Q: The target is a SpoVT-AbrB domain-containing protein, with this sequence: MQKLKEHVGVNGLCIPTQIMEEYGIKEGSSVTVELDRGCIKIFPKEVTPDEIENNALGYLLENVGDAVVIEKPEFCKDKWNVPVLYAEKEVGRLVFSKSGGLISDESSAPREIIERINED

The starting minibinder has this sequence: GRVRVEVPLDDRRTVEVEALPGSPIHVVEDEDIVRVLAPSSDEESVIYRYDRRKRKLVPGRIRTSQLLVYLRFLLRRLRGERVRYRVIRVEQ

The predicted pose of the binder on its target:
């Protein structure tokens, strides 16, 4: 059992990202918070396919542009895979954790997607 | 069924959209790009993106349940630019 000492600030309680990642909670992920008398329990939230689509579309329009669309997210091996399409051809994939956080090192980088778009 | 609506892209080109009666066709355009978004069915929608400089029309498909989400992100991305947004309605 691991114990962490933190103090409550103006905006509440901060848990370091490194510690949260040890419990499967990555930056950008959703959590469920259960409030009982005397304790607060924080769980990774499993997201729906619709929430994954929202996250993917938001990321693409911010980092790639509006020339791409996505296909339906595919859940496999505890991860969401989202195909990225341009002119009906796959030009990349985005990978999200089951809590909805982007896994950058498993996802196509925005510049790789842009380069694939420009090859046509 | 469906109604065929022609949406102008530039002086010489249109795109034909098979619209569901009662569903809007969204047209978002800036100086160079025309985007036409419309439901094709309860489950599938089309997004046409026309680049006026390249004269290139790129079709795309998205789930109908996500069309308004896409539209919100699109308009948010284009905030601060000279953008015209209009809706074509086909009534039945």
């Amino acid at each position: 059992m691991q114990k962490l000492k933190e103090h409550v600030g103006v905006n509440g309680l901060c848990i370091p990202t490194q510690i949260m990642e040890e419990y499967g909670i990555k930056e950008g992920s959703s959590v469920t918070v259960e409030l009982d008398r005397g304790c607060i329990k924080i769980f990774p939230k499993e997201v729906t396919p619709d929430e994954i689509e929202n996250n993917a579309l938001g990321y693409l329009l911010e980092n790639v542009g509006d020339a791409v669309v996505i296909e339906k997210p595919e859940f496999c091996k505890d991860k969401w895979n989202v195909p990225v399409l341009y002119a009906e051809k796959e030009v990349g994939r985005l990978v999200f954790s089951k809590s909805g956080g982007l896994i950058s090192d498993e996802s196509s980088a925005p510049r790789e997607i842009i380069e694939r778009i420009n090859e046509d | 069924g469906r109604v065929r609506v022609e949406v102008p892209l530039d002086d010489r080109r249109t795109v034909e959209v098979e619209a569901l009666p009662g569903s809007p066709i969204h047209v978002v355009e800036d100086e160079d790009i025309v985007r036409v978004l419309a439901p094709s069915s309860d489950e599938e929608s089309v997004i046409y993106r026309y680049d006026r400089r390249k004269r290139k029309l790129v079709p795309g498909r998205i789930r109908t349940s996500q069309l308004l989400v896409y539209l919100r992100f699109l308009l948010r991305r284009l905030r601060g630019e000279r953008v015209r947004y209009r809706v074509i309605r086909v009534e039945q």

A: Every structure and binding outcome discussed here is a computational prediction, not a measurement.

Q: Does Val36 to Ala make the starting design a weaker binder?

A: Yes, it is predicted to be far weaker. Val36 sits on the binder's fourth strand with no steady target contact, yet the alanine variant cannot be placed reliably on the target. Interface contacts don't explain this, though the larger valine may support the binder's own fold. The starting design remains the incumbent, the best so far and the base for the next variant.

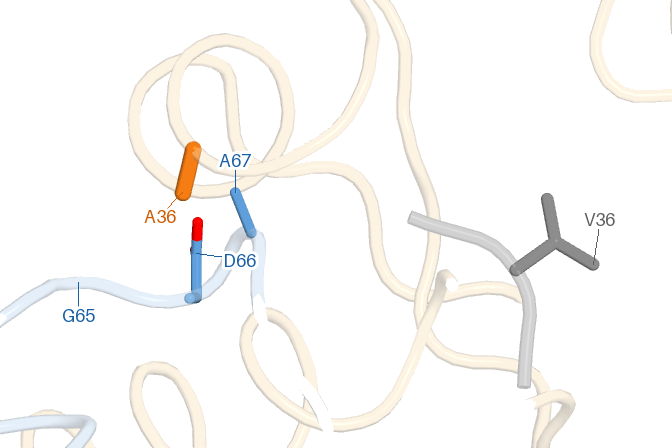
Val36 to Ala on the earlier pose, with the old side chain gray, the new one orange, and target Gly65, Asp66 and Ala67 blue. Throughout, dashed lines are the polar contacts of just the one model drawn; some don't hold up in repeat predictions, and the text doesn't count them.

Q: Does Ile33 to Val undermine what the incumbent already does well?

A: No, it builds on it, with better predicted binding, and Val33 is carried forward. Neither side chain at this fourth-strand position touches the target consistently. Elsewhere, binder Lys56 gains a salt bridge to target Asp120, so the benefit is presumably indirect.

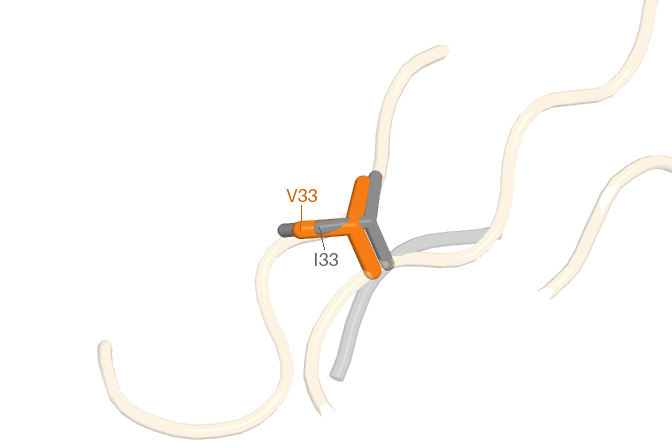
Ile33 to Val, with no target residue near enough to draw.

Q: Is the effect of Arg61 to Phe on affinity positive, negative or null?

A: Strongly negative, in the prediction. Arg61, on the binder's sixth strand, forms a salt bridge with target Glu88. Phenylalanine has no charge to offer that carboxylate, which may be why no dependable bound arrangement emerges.

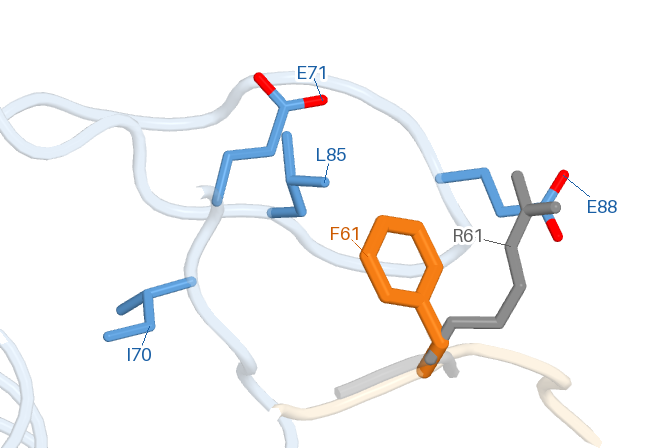
Arg61 to Phe on the earlier pose, with target Ile70, Glu71, Leu85 and Glu88.

Q: Does Arg35 to Asn weaken binding?

A: Yes, predicted binding is much weaker. From the binder's fourth strand, Arg35 lies against target Asp66 and forms a salt bridge with it. Asparagine is shorter and neutral, so it probably cannot replace that pairing, and the variant's position on the target becomes uncertain.

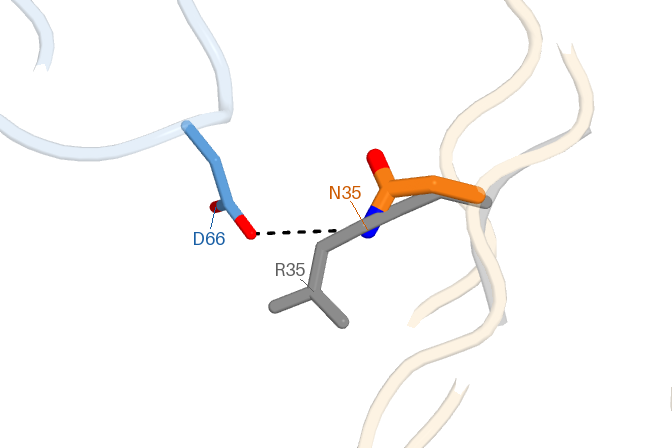
Arg35 to Asn, with target Asp66.

Q: Do Gln66 to Glu and Tyr70 to Glu together undercut the incumbent?

A: Yes, severely, according to the model. Both positions are on the binder's helix. Gln66 rests against target Glu53 and hydrogen-bonds to it, while Tyr70 covers target Leu57 and Leu61 and hydrogen-bonds to the backbone of target Asp66. With the glutamates, no convincing complex forms. Negative charges plausibly suit neither the acidic neighbors nor the leucines, but the blame cannot be divided between the substitutions.

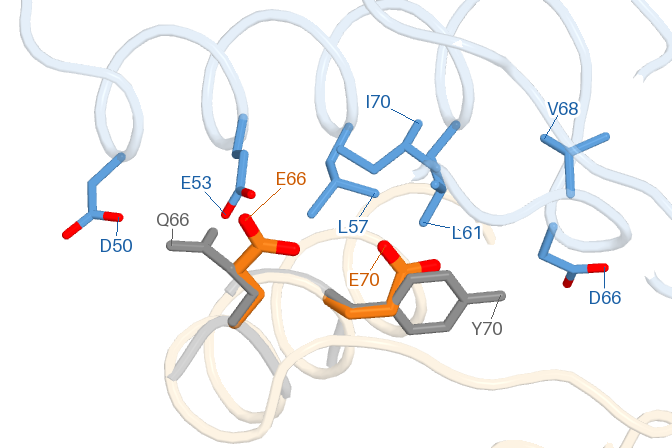
Gln66 to Glu and Tyr70 to Glu on the earlier pose, with target Asp50, Glu53, Leu57, Leu61, Asp66, Val68 and Ile70.

Q: Which way, if any, does Gln66 to Asp alone move affinity?

A: Computed affinity falls. The aspartate touches target Glu53 and Leu57, but glutamine's hydrogen bond to Glu53 gives way to a close approach of negative charges, so repulsion is a likely cause. Binder Leu74 also gains contact with target Leu61, while binder Lys56 loses its salt bridge to target Asp120.

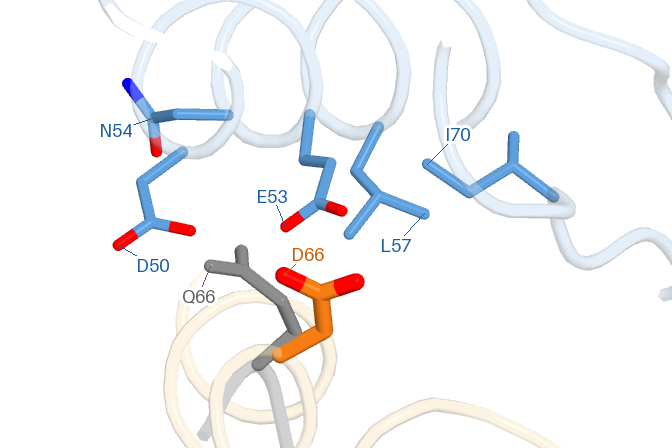
Gln66 to Asp, with target Asp50, Glu53, Asn54, Leu57 and Ile70.

Q: Does Arg77 to Lys make this a weaker binder?

A: Yes, it is predicted to be weaker. Arg77, on the binder's helix, hydrogen-bonds to the backbone of target Leu61 and lies against target Gly65. Lysine keeps the positive charge but only leans on Leu61. Charge alone evidently doesn't reproduce arginine's contacts, though whether their loss causes the decline is uncertain.

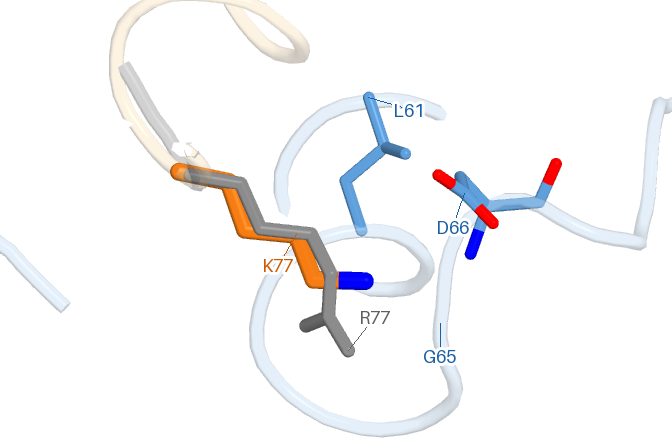
Arg77 to Lys, with the old binder laid onto the new pose beside target Leu61, Gly65 and Asp66.

Q: Does Arg61 to Tyr undermine the incumbent?

A: Yes, modelled binding is far worse. As with phenylalanine, the variant has no trustworthy placement. Tyrosine's hydroxyl can form hydrogen bonds, but both aromatic replacements remove the charge that pairs with target Glu88, suggesting that this salt bridge matters.

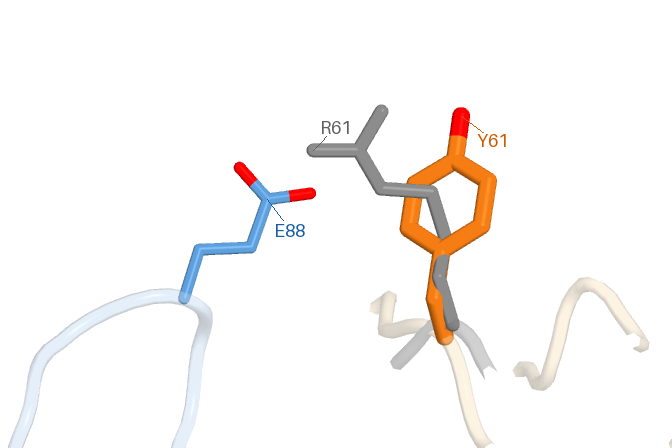
Arg61 to Tyr on the earlier pose, with target Glu88.

Q: Is the effect of the binder's Val69 to Asn positive, negative or null?

A: About null in the prediction, so the incumbent stays. This helix valine sits against target Asn54, whereas asparagine only grazes it. That contact seems to contribute little.

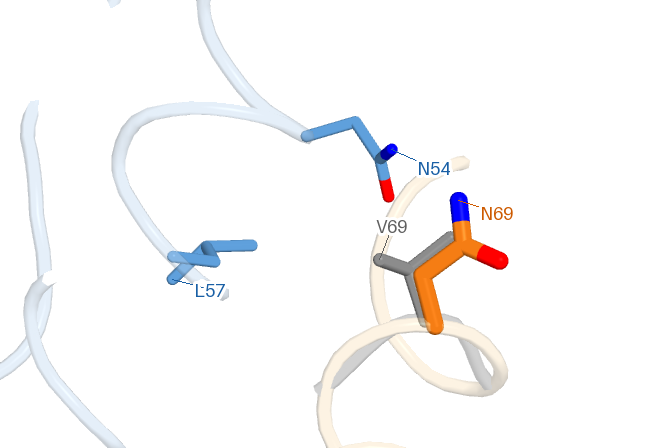
Binder Val69 to Asn, with target Asn54 and Leu57.

Q: Is the binder weaker with both Lys54 to Arg and Phe73 to Ile?

A: Yes, it is expected to be far weaker. Lys54, in a binder loop, just brushes target Asn118, and arginine finds no steady partner. On the helix, Phe73 spreads across target Asn54, Leu57, Gly58 and Leu61, while isoleucine no longer reaches Asn54. Binder Lys56 also loses its bridge to target Asp120, and binder Arg77 its contact with target Gly65. Removing the broad ring from a largely hydrophobic surface is a plausible cause, but neither substitution is tested alone.

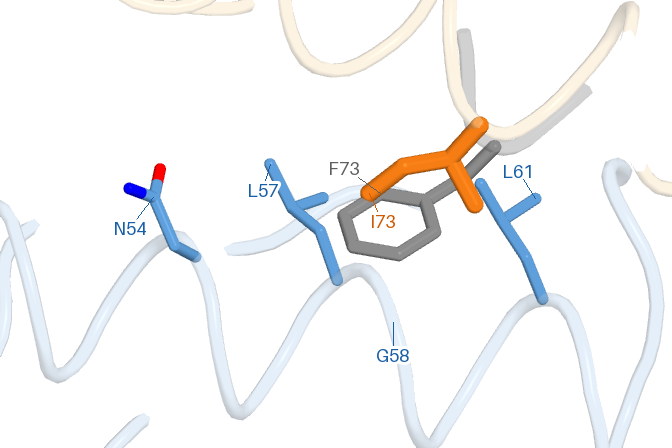
Phe73 to Ile, with target Asn54, Leu57, Gly58 and Leu61.

Q: Does Gly60 to Asn erode the incumbent's strengths?

A: No, it adds to them: predicted binding improves, and Asn60 joins Val33 in the incumbent. Glycine, on the binder's sixth strand, makes no lasting target contact. Asparagine hydrogen-bonds to the backbones of target Ala67 and Ala87 and nestles against target Val69. Its amide appears well suited to the backbone groups available in these loops, outweighing a lost contact between binder Ile62 and target Leu57.

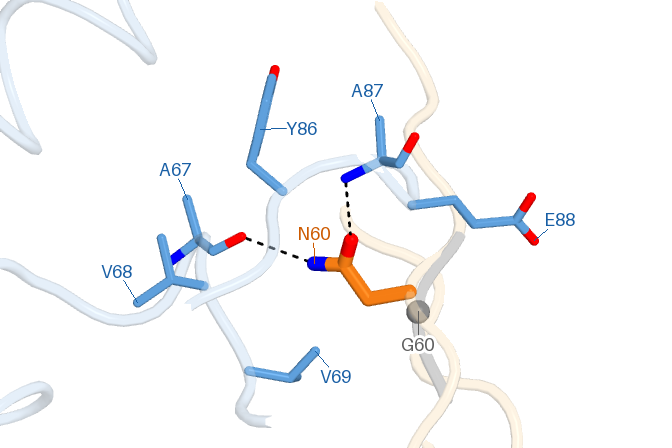
Gly60 to Asn, with target Ala67, Val68, Val69, Tyr86, Ala87 and Glu88.

Q: Do Ser65 to Lys and Gln66 to Leu have a positive, negative or null effect?

A: A positive one on predicted affinity, and both are carried forward. On the binder's helix, Ser65 has no steady target partner, while lysine forms a salt bridge with target Asp50. Leu66 gives up glutamine's hydrogen bond to target Glu53, but still touches that residue and also reaches target Leu57 and Ile70. The gain could come from charge pairing, hydrophobic packing or both.

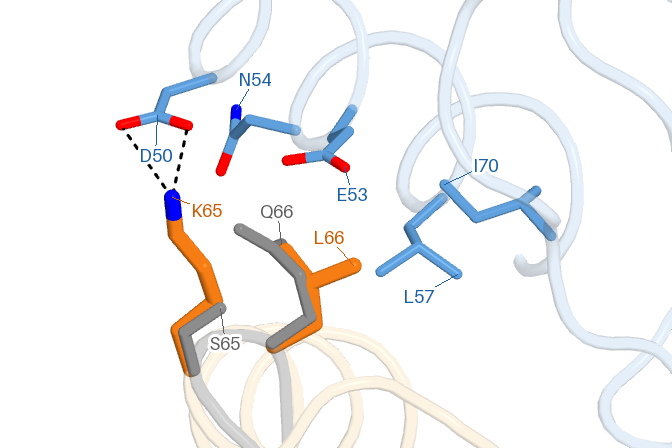
Ser65 to Lys and Gln66 to Leu, with target Asp50, Glu53, Asn54, Leu57 and Ile70.

Q: Does Arg49 to Phe weaken this new incumbent?

A: Yes, predicted binding drops sharply. Arg49, on the binder's fifth strand, forms a salt bridge with target Asp66 and rests on target Ala67. The phenylalanine variant finds no reliable binding position, suggesting that a nonpolar ring cannot stand in for the charge, even with binder Arg35 still present.

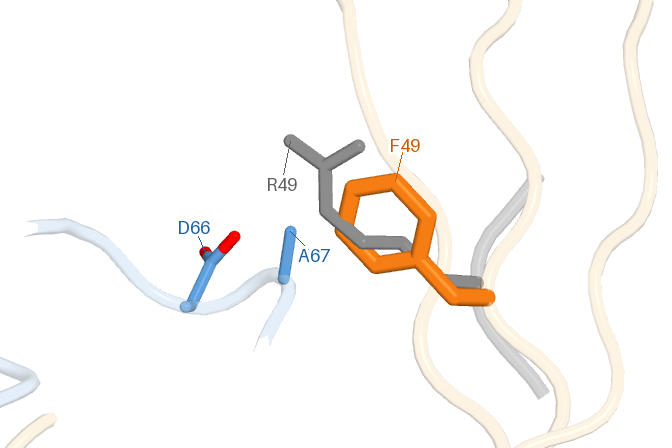
Arg49 to Phe on the earlier pose, with target Asp66 and Ala67.

Q: Does Arg77 to Ser undermine what the incumbent does well?

A: No, it keeps pace in the model, though it isn't adopted. Serine only skims target Leu61, giving up arginine's backbone hydrogen bond there and its contact with target Gly65. Meanwhile, binder Arg49 gains packing against target Asp66. Arginine's contacts therefore look dispensable in this incumbent. They don't explain why lysine does harm and serine doesn't, and the two are tried in different backgrounds.

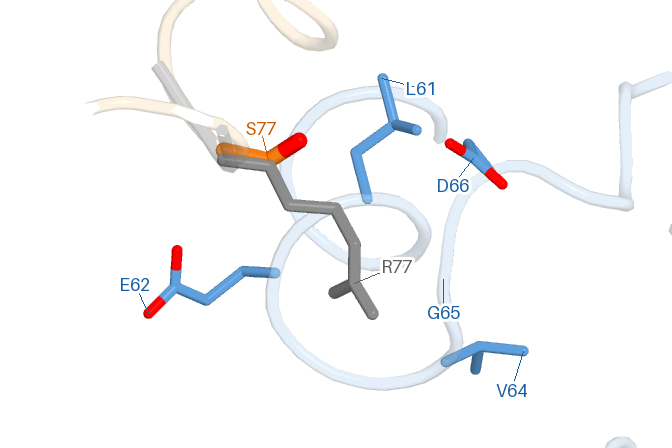
Arg77 to Ser, with target Leu61, Glu62, Val64, Gly65 and Asp66.

Q: What is the effect of Arg63 to Gln on affinity?

A: The computed effect is large and negative. Arg63, on the binder's sixth strand, forms a salt bridge with target Glu53, despite lying near the positive target Lys72. Glutamine holds no steady contact, and the binder shifts: its Leu66 and Phe73 leave target Leu57, and its Arg77 leaves target Gly65. The bridge may help keep the helix aligned on the target.

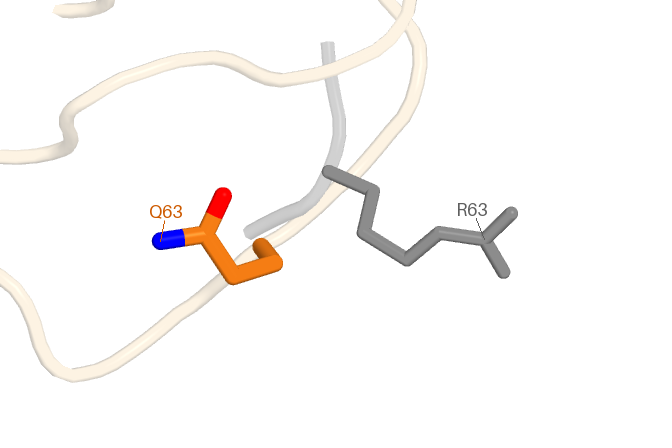
Arg63 to Gln, with the old binder laid onto the new pose and no target residue near enough to draw.

Q: Does Leu74 to Asp make the binder weaker?

A: Yes, far weaker by prediction. Leu74, on the binder's helix, presses against target Leu61 and Asp66, and aspartate keeps neither contact. A carboxylate is probably unwelcome between a hydrophobic side chain and another acid. Binder Arg35 also trades its salt bridge with target Asp66 for a backbone hydrogen bond, while binder Leu66 and Tyr70 lose target Leu57 and Leu61, respectively. New packing by binder Arg49 and Arg63 doesn't compensate.

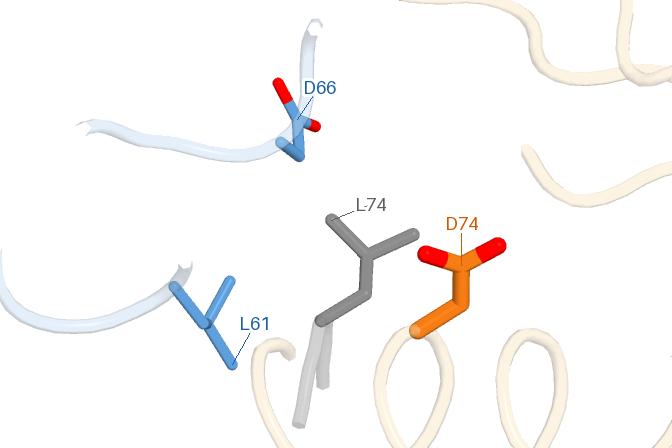
Leu74 to Asp, with target Leu61 and Asp66.

Q: Do Arg49 to Gly and Leu74 to Asn together undercut the incumbent?

A: Yes, modelled binding is much worse. Glycine loses arginine's salt bridge to target Asp66 and its contact with target Ala67. Asn74 hydrogen-bonds to that aspartate but gives up leucine's packing. Binder Tyr70 rearranges its contacts, and binder Phe73 comes away from target Leu57 and Gly58. Both substituted positions are sensitive in single variants, so either could be responsible.

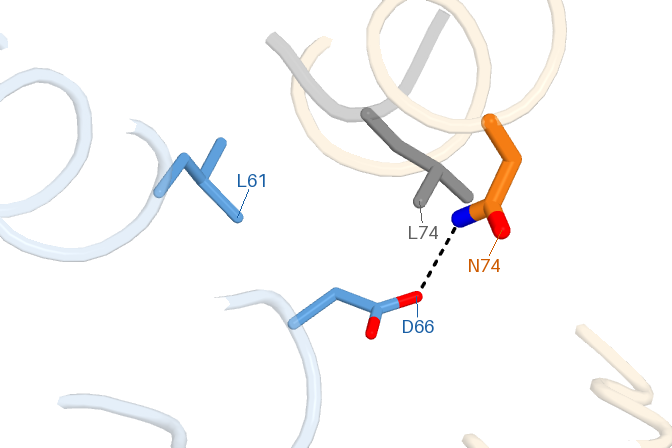
Leu74 to Asn, with target Leu61 and Asp66.

Q: Is the effect of Arg35 to His positive, negative or null?

A: Strongly negative for predicted affinity. Histidine still touches target Asp66 but forms no salt bridge, and it isn't enough that binder Arg77 now pairs with that aspartate and binder Arg49 packs against it. Histidine is shorter than arginine and mostly uncharged at neutral pH. Together with the asparagine result, this suggests that position 35 needs a long, positive side chain.

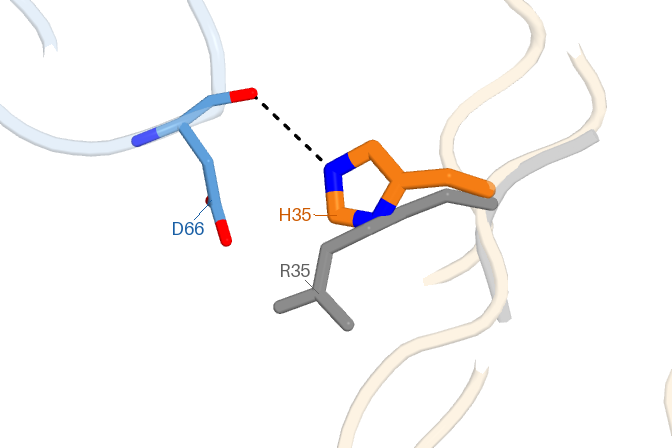
Arg35 to His, with target Asp66.

Q: Which design is best overall?

A: The one carrying Ile33 to Val, Gly60 to Asn, Ser65 to Lys and Gln66 to Leu. It is predicted to bind far better than the start, and its interface is modelled with confidence. Its sequence is: GRVRVEVPLDDRRTVEVEALPGSPIHVVEDEDVVRVLAPSSDEESVIYRYDRRKRKLVPNRIRTKLLLVYLRFLLRRLRGERVRYRVIRVEQ

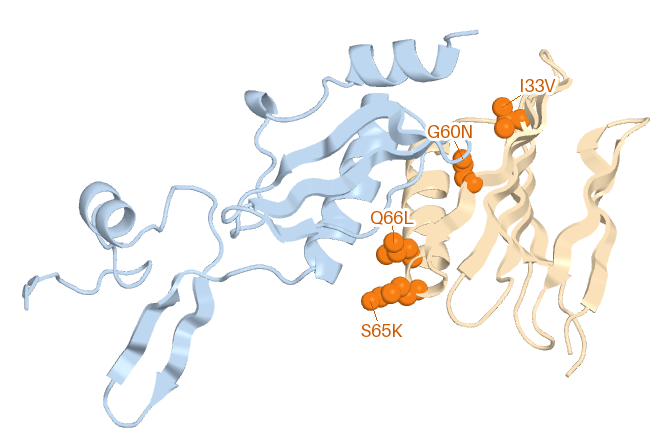
The whole final complex, with the target pale blue, the binder pale orange and side chains that differ from the start as orange spheres.

Q: What does this target want from a binder?

A: The predictions favor long, positive side chains facing its acids: binder Arg35 and Arg49 at target Asp66, binder Arg61 at target Glu88, and binder Arg63 at target Glu53. Every replacement tried for these arginines is very costly.

They also favor a hydrophobic helix face, with binder Leu66, Tyr70, Phe73 and Leu74 covering the patch around target Leu57 and Leu61, and binder Lys65 alongside at target Asp50. Of these, only Leu74 has its contribution isolated. A small amide at binder position 60 helps, apparently by bonding to the target's loop backbone. Valine is preferred to the alternatives tried at binder positions 33 and 36 despite making no steady target contact, while position 69 tolerates asparagine and position 77 tolerates serine.

The predictions argue against acids at binder positions 66 and 74, against neutral or aromatic replacements for the anchoring arginines, and against assuming that a conservative change, such as Arg77 to Lys or Val36 to Ala, is harmless.